The target is a DUF1707 SHOCT-like domain-containing protein from Corynebacterium.

Target sequence: MDDHLRLSDNERISAMSALATHFTEGRLDTSEFDERTLAASQAKTRGDLRPLFDDLPGQLPAALDGARR

Starting nanobody, numbered sequentially: QVQLVESGGGLVQAGGSLRLSCAASGNISKSYLLGWYRQTPGSQRELVATIASYANDDAGNTNYVDSVKGRFTISGDNAKNTVYLQMSSLKPEDTAVYYCNLGQLASGGDSAESYWGQGTQVTVSS

In silico complex, binder last:
């Protein structure tokens, strides 16, 4: 998918929700959760979000559709 | 700035119910993610439930961890800037400090804010 496509506010919130799930599964400590959540909220494009999920399995936010796990 | 205050915790017998409140004050965004988390000593915080609110006034999406599905319900009251966690059929393993977290976008969408409450103790006696 095109990494230059801009995100909606709802897509940024969806990404933050996905990070919260990973946090409670123990994949992120509190500091990492805070940092990635901030980065997701400031993201402008799909390419800004992608690195926040590269090392996490499974669930991806809708804005990163078609991405491999 | 936003301040979060949790309330509604306490001591309850197994099988009982409690309703937790997370009251937010300050500049609350139209788009936000609010989560209830819980923590026991020696463990990491565990997600319990989330509710997302979207700027287009769609009903918020809710999520629950499997261990509380069917027993806990998260809901919001926009007029009061308050989110609730209704807990039913409580079990001793639900004993924990419960925290709320608010993630929201600042005006204009260029920055974000994350806030934690101070926590409220829930103790479920057998």

All structures and binding outcomes here come from computational predictions of the complex, not from measurement.

Trial 1 makes A112L in the binder's CDR3. The starting design has no reliable pose, so Ala112 has no assignable contacts. Which is predicted to bind more strongly, the variant or the start?

Result: The variant appears stronger and becomes the current lead. Leu112 rests against target Ser41, and its larger nonpolar surface probably helps seat the loop.

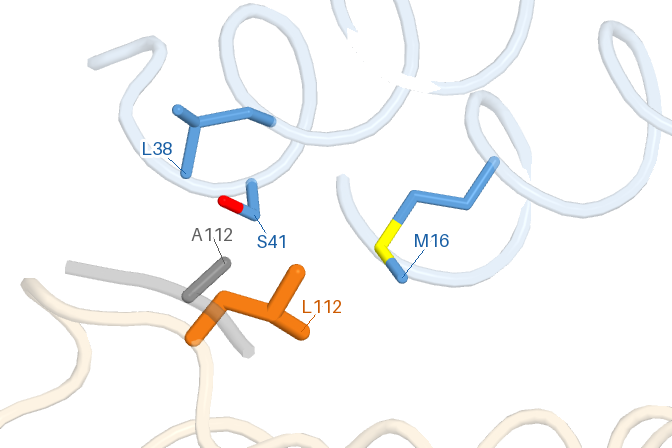
A112L near target Met16, Leu38 and Ser41, with the old side chain gray, the new one orange and target residues blue. Dashes in these pictures mark polar contacts in a single prediction; the text counts only contacts that most of the models share.

Trial 2 makes A52H in CDR2, where Ala52 grazes target Ile13 and Ser17. Is the variant expected to bind more tightly than the current lead?

Result: No; predicted binding is much weaker. No reliable pose emerges, perhaps because the imidazole ring needs more room than the site offers.

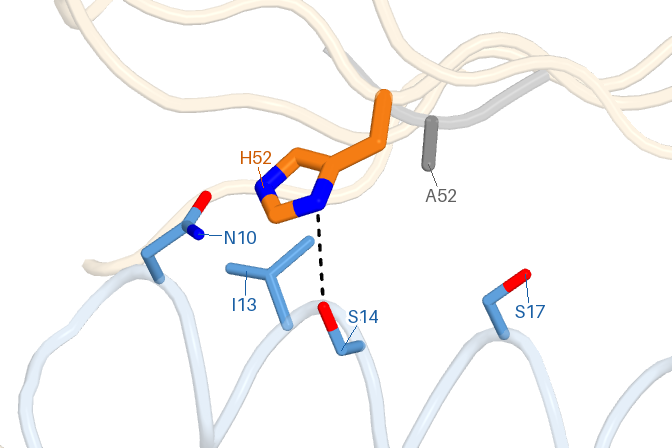
A52H near target Asn10, Ile13, Ser14 and Ser17.

Trial 3 makes A52L, at the same alanine beside target Ile13 and Ser17. Would adopting it improve predicted binding?

Result: No, it is a large predicted setback, again without a settled pose. Since polar and nonpolar replacements both fare badly, size is the likely problem.

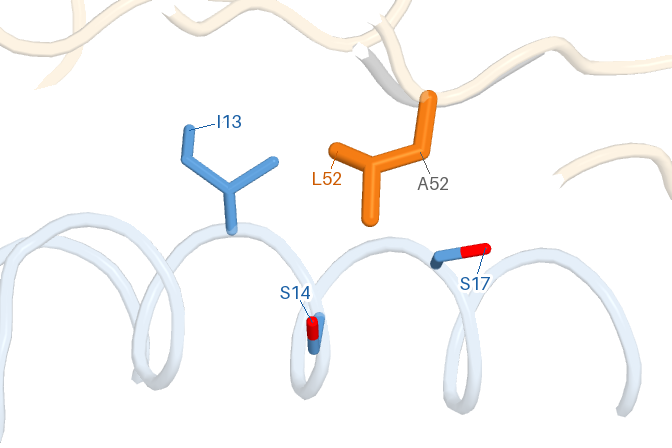
A52L near target Ile13, Ser14 and Ser17.

Trial 4 makes D110V in CDR3, where Asp110 lightly contacts target Gln42 and Lys44. Is predicted binding tighter, looser or the same?

Result: Far looser in the model, with no dependable pose. Valine removes a negative charge near target Lys44, an attraction that may matter despite the light contact.

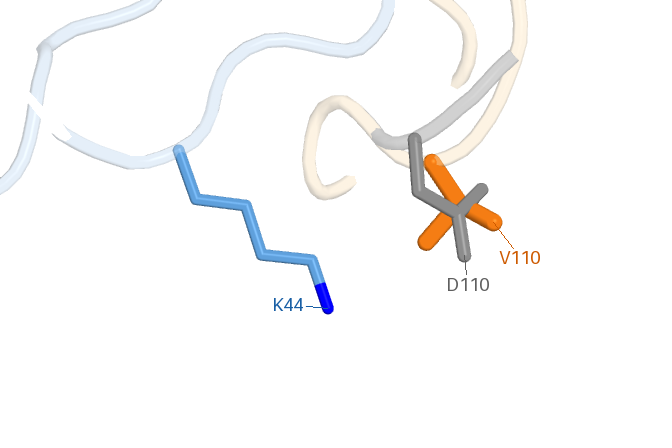
D110V near target Lys44.

Trial 5 makes L112F, replacing the leucine that lies against target Ser41. What does this do to predicted binding?

Result: It impairs predicted binding. Phe112 touches both Ser41 and Met16 of the target, and binder Ser31 gains contact with target Asp9. These additions do not explain the decline, though a rigid ring may fit less comfortably than leucine.

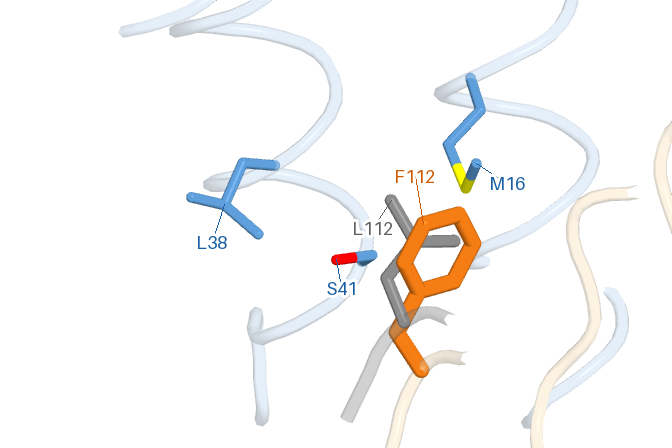
L112F near target Met16, Leu38 and Ser41.

Trial 6 makes A55P in CDR2, where the Ala55 backbone hydrogen-bonds to target Asn10. Which should bind more strongly, the variant or the current lead?

Result: The current lead, by a wide predicted margin. The variant cannot be placed reliably. Proline lacks a backbone NH and restricts the loop's shape, and either feature could disrupt the bond.

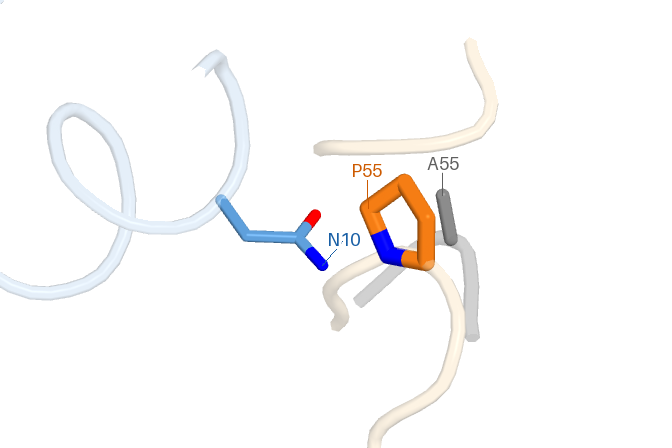
A55P, overlaid on the earlier design's pose, near target Asn10.

Trial 7 makes L105K in CDR3, where Leu105 lies against target Asp9, Arg12 and Ser41. Does the variant bind more tightly in the model?

Result: No; modelled binding is weaker and the pose becomes uncertain. Lysine could pair with target Asp9, but repulsion from target Arg12 may outweigh that.

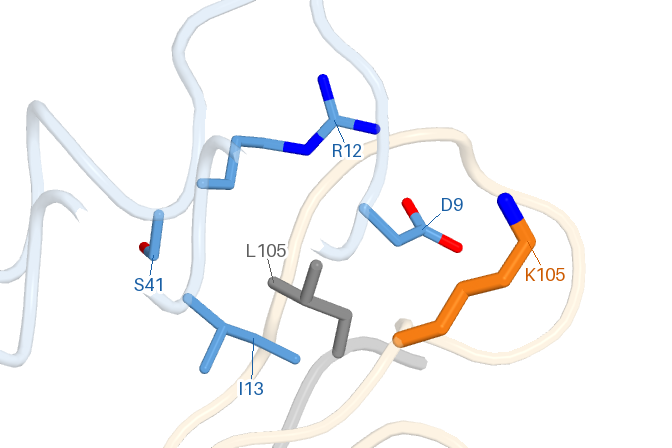
L105K near target Asp9, Arg12, Ile13 and Ser41.

Trial 8 makes Y54I in CDR2, where Tyr54 covers target Asn10, Ile13 and Ser14. Would this swap improve on the current lead?

Result: No, it is a major predicted setback, leaving no trustworthy pose. Branched isoleucine probably cannot reproduce the broad face that tyrosine lays along the helix.

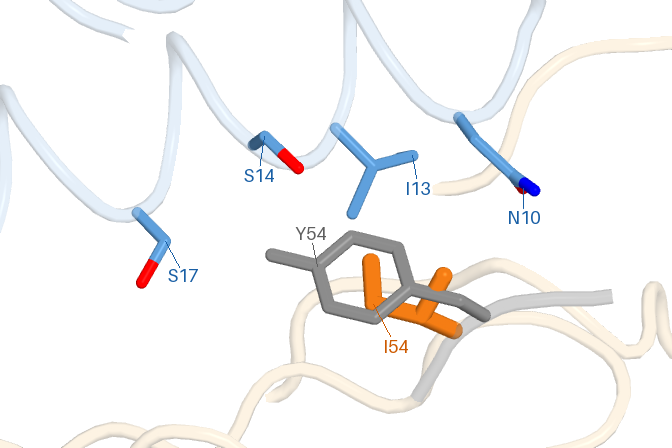
Y54I near target Asn10, Ile13, Ser14 and Ser17.

Trial 9 makes A55D, at the alanine whose backbone bonds to target Asn10. What is the verdict: tighter, looser or the same?

Result: Predicted binding is about the same, and the current lead stays. Asp55 keeps the backbone bond and adds a side-chain hydrogen bond to target Asn10, while binder Leu112 reaches target Met16. The new bond may only repay the cost of drawing aspartate away from water.

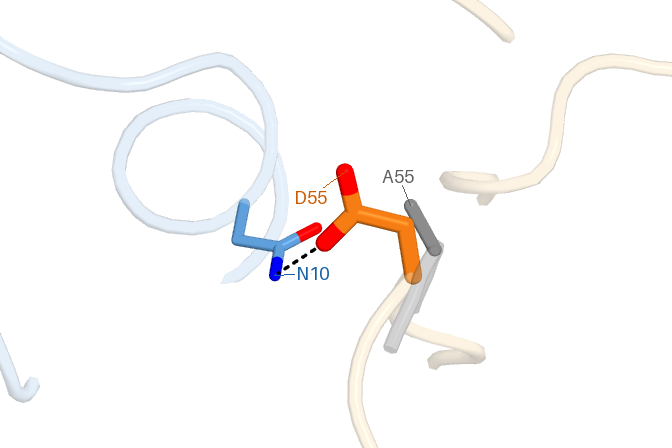
A55D near target Asn10.

Trial 10 combines S31A and Y32F in CDR1 with Y54V. Ser31 hydrogen-bonds to target Asn10, Tyr32 brushes target Ile13, and Tyr54 covers target Asn10, Ile13 and Ser14. How do these substitutions affect binding?

Result: They severely impair predicted binding, and no clear pose remains. Losing the Ser31 hydroxyl or the Tyr54 ring could be responsible, but the three effects cannot be separated.

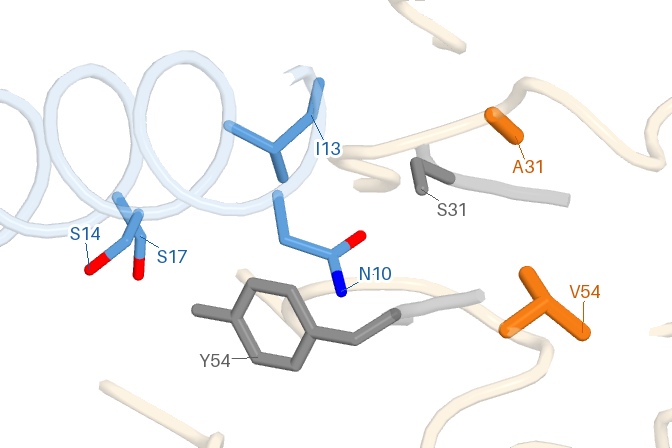
Y54V and S31A, overlaid on the earlier design's pose, near target Asn10, Ile13, Ser14 and Ser17.

Trial 11 makes S111G in CDR3, where Ser111 has no consistent target contact. Which ranks higher for predicted binding, the variant or the current lead?

Result: The variant appears stronger and takes over as the current lead, carrying A112L and S111G. Gly111 skims target Ser41 and Gln42, and the binder's Leu112 backbone gains a hydrogen bond to target Ser41. Binder Gln44 loses its hydrogen bond to target Thr30. Glycine's flexibility plausibly lets the loop settle closer.

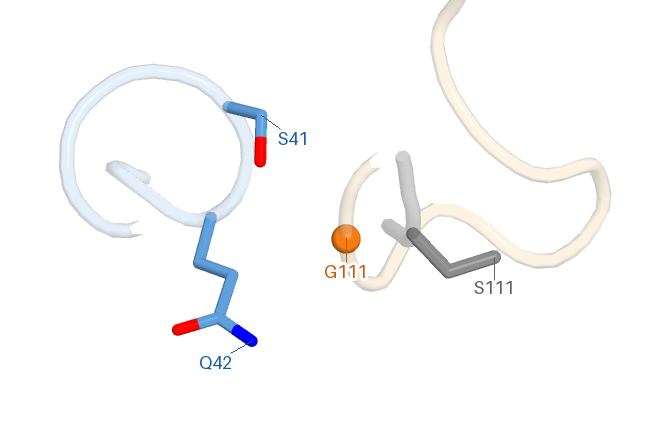
S111G near target Ser41 and Gln42.

Trial 12 makes Y54L, replacing the ring over target Asn10, Ile13 and Ser14. Is this variant expected to bind more tightly?

Result: No; predicted binding is far weaker, without a credible pose. Leucine fares as isoleucine does, suggesting that hydrophobicity alone cannot replace tyrosine's shape and reach.

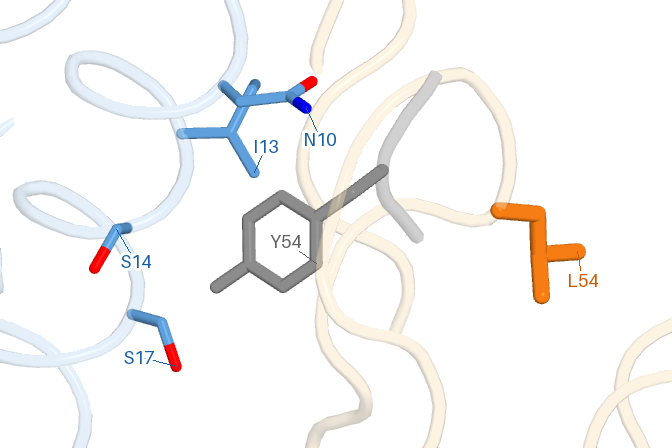
Y54L, overlaid on the earlier design's pose, near target Asn10, Ile13, Ser14 and Ser17.

Trial 13 makes L112N. Leu112 rests on target Ser41 and bonds to it through the backbone. Would the variant be an improvement?

Result: No, it is a substantial predicted setback. Asn112 still touches target Ser41, but the hydrogen bond disappears. Asparagine is close to leucine in size, so its polarity probably suits this spot near target Met16 poorly.

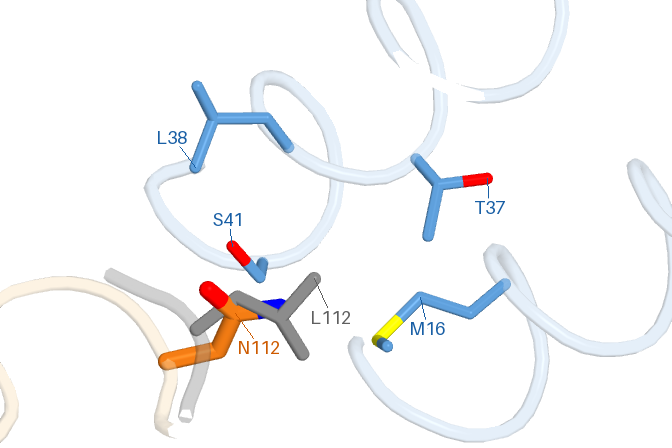
L112N near target Met16, Thr37, Leu38 and Ser41.

Trial 14 makes L112A, restoring the original residue where leucine packs and bonds against target Ser41. Is modelled binding tighter, looser or unchanged?

Result: Much looser in the model, and the pose is no longer reliable. Even with Gly111 present, the loop seems to need leucine's nonpolar bulk.

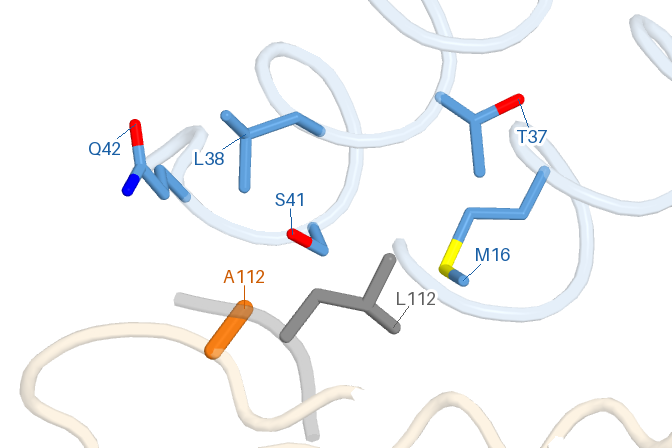
L112A near target Met16, Thr37, Leu38, Ser41 and Gln42.

Trial 15 makes L33A in CDR1, where Leu33 sits against target Met16 and Ser17. What happens to binding?

Result: Predicted binding drops sharply, with no well-defined pose. A methyl group probably leaves a gap where leucine meets the target's methionine.

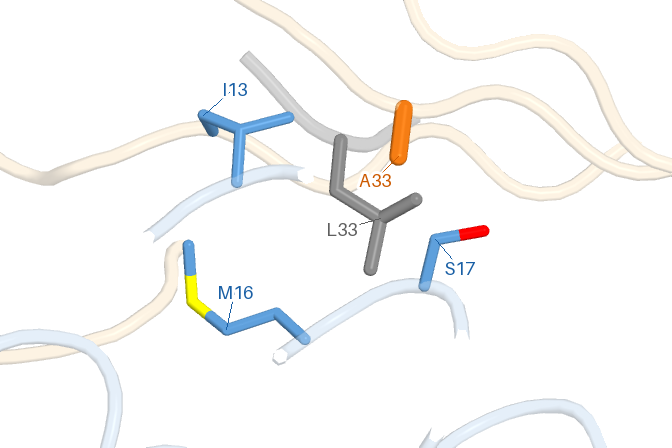
L33A near target Ile13, Met16 and Ser17.

Trial 16 makes Y32V, at the tyrosine that brushes target Ile13. Which is expected to bind more strongly, the variant or the current lead?

Result: The current lead is predicted to be stronger. Val32 keeps the faint contact and binder Leu112 gains target Met16, but binder Ala55 loses its backbone bond to target Asn10. Valine may shift the neighbouring loops.

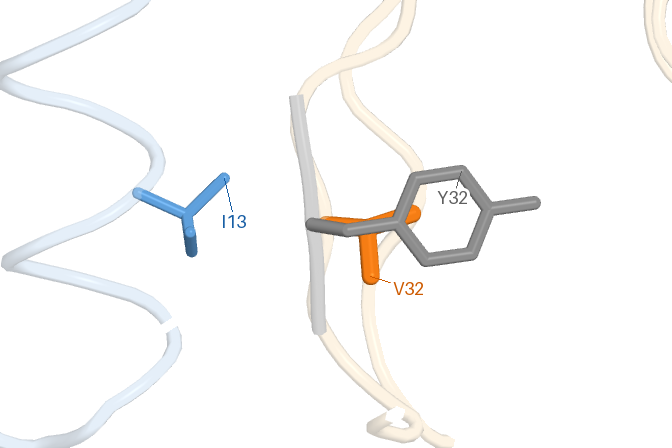
Y32V near target Ile13.

Trial 17 combines Y32N, G103W and L105S. Tyr32 brushes target Ile13, Gly103 in CDR3 grazes target Ile13 and Met16, and Leu105 lies against target Asp9, Arg12, Ile13 and Ser41. Does the variant bind more tightly in the model?

Result: Yes, predicted binding is far tighter, and all three substitutions are kept. Trp103 spreads across target Met16, Thr37, Leu38 and Ser41, Ser105 hydrogen-bonds to target Asp9, and Asn32 still just reaches target Ile13.

Elsewhere, binder Ser31, Leu33 and Gln44 gain packing with target Asp9, Ile13 and Thr30, respectively. Binder Leu33 and Leu47 lose target Ser17 and Thr24. The Leu112 backbone bond to target Ser41 also drops out of this comparison, although the final model shows one. Tryptophan may fill a largely nonpolar space between helices, with serine making room, but no substitution can be credited alone.

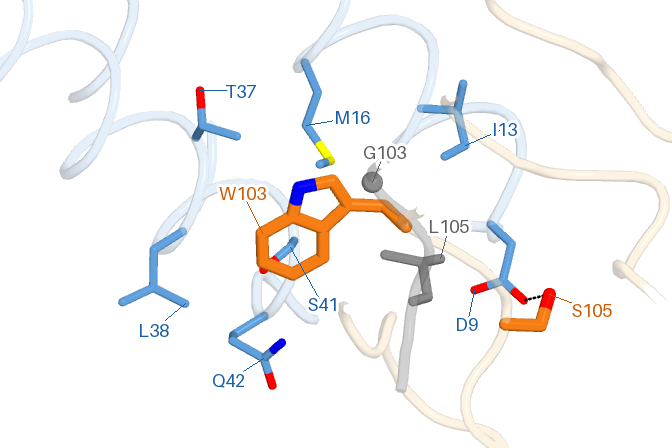
G103W and L105S near target Asp9, Ile13, Met16, Thr37, Leu38, Ser41 and Gln42.

The best design carries Y32N, G103W, L105S, S111G and A112L. It is predicted to bind far better than the start, with a confidently modelled interface.

Final sequence: QVQLVESGGGLVQAGGSLRLSCAASGNISKSNLLGWYRQTPGSQRELVATIASYANDDAGNTNYVDSVKGRFTISGDNAKNTVYLQMSSLKPEDTAVYYCNLWQSASGGDGLESYWGQGTQVTVSS

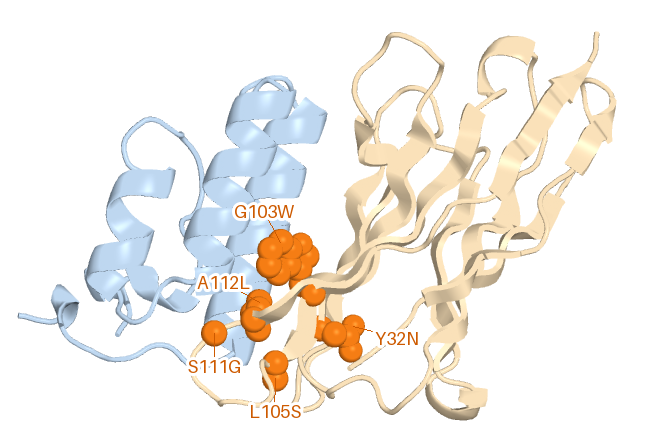
The final complex, with the target pale blue, the binder pale orange and side chains that differ from the start as orange spheres.

The predictions favor a binder that covers target Ile13, Met16 and Ser41 with well-fitted nonpolar side chains: leucines at binder positions 33 and 112 and, as part of a combination, tryptophan at 103. They also favor tyrosine at 54, a small residue at 52 and flexible glycine at 111.

Polar contacts complete the modelled interface. Binder Ser31 and the Ala55 backbone bond to target Asn10, binder Ser105 bonds to target Asp9, and binder Asp110 forms salt bridges with target Arg6, Arg12 and Lys44. The framework contributes too, though no trial tests it: Asn61 and Asn63 bond to target Ser17, while Leu47 and Val65 lie against target Phe23.

In the binder, the predictions argue against bulk at 52, aliphatic replacements at 54, proline at 55, valine at 32 or 110, lysine at 105, alanine at 33, and a small, polar or aromatic residue at 112. Added contacts alone do not guarantee better predicted binding.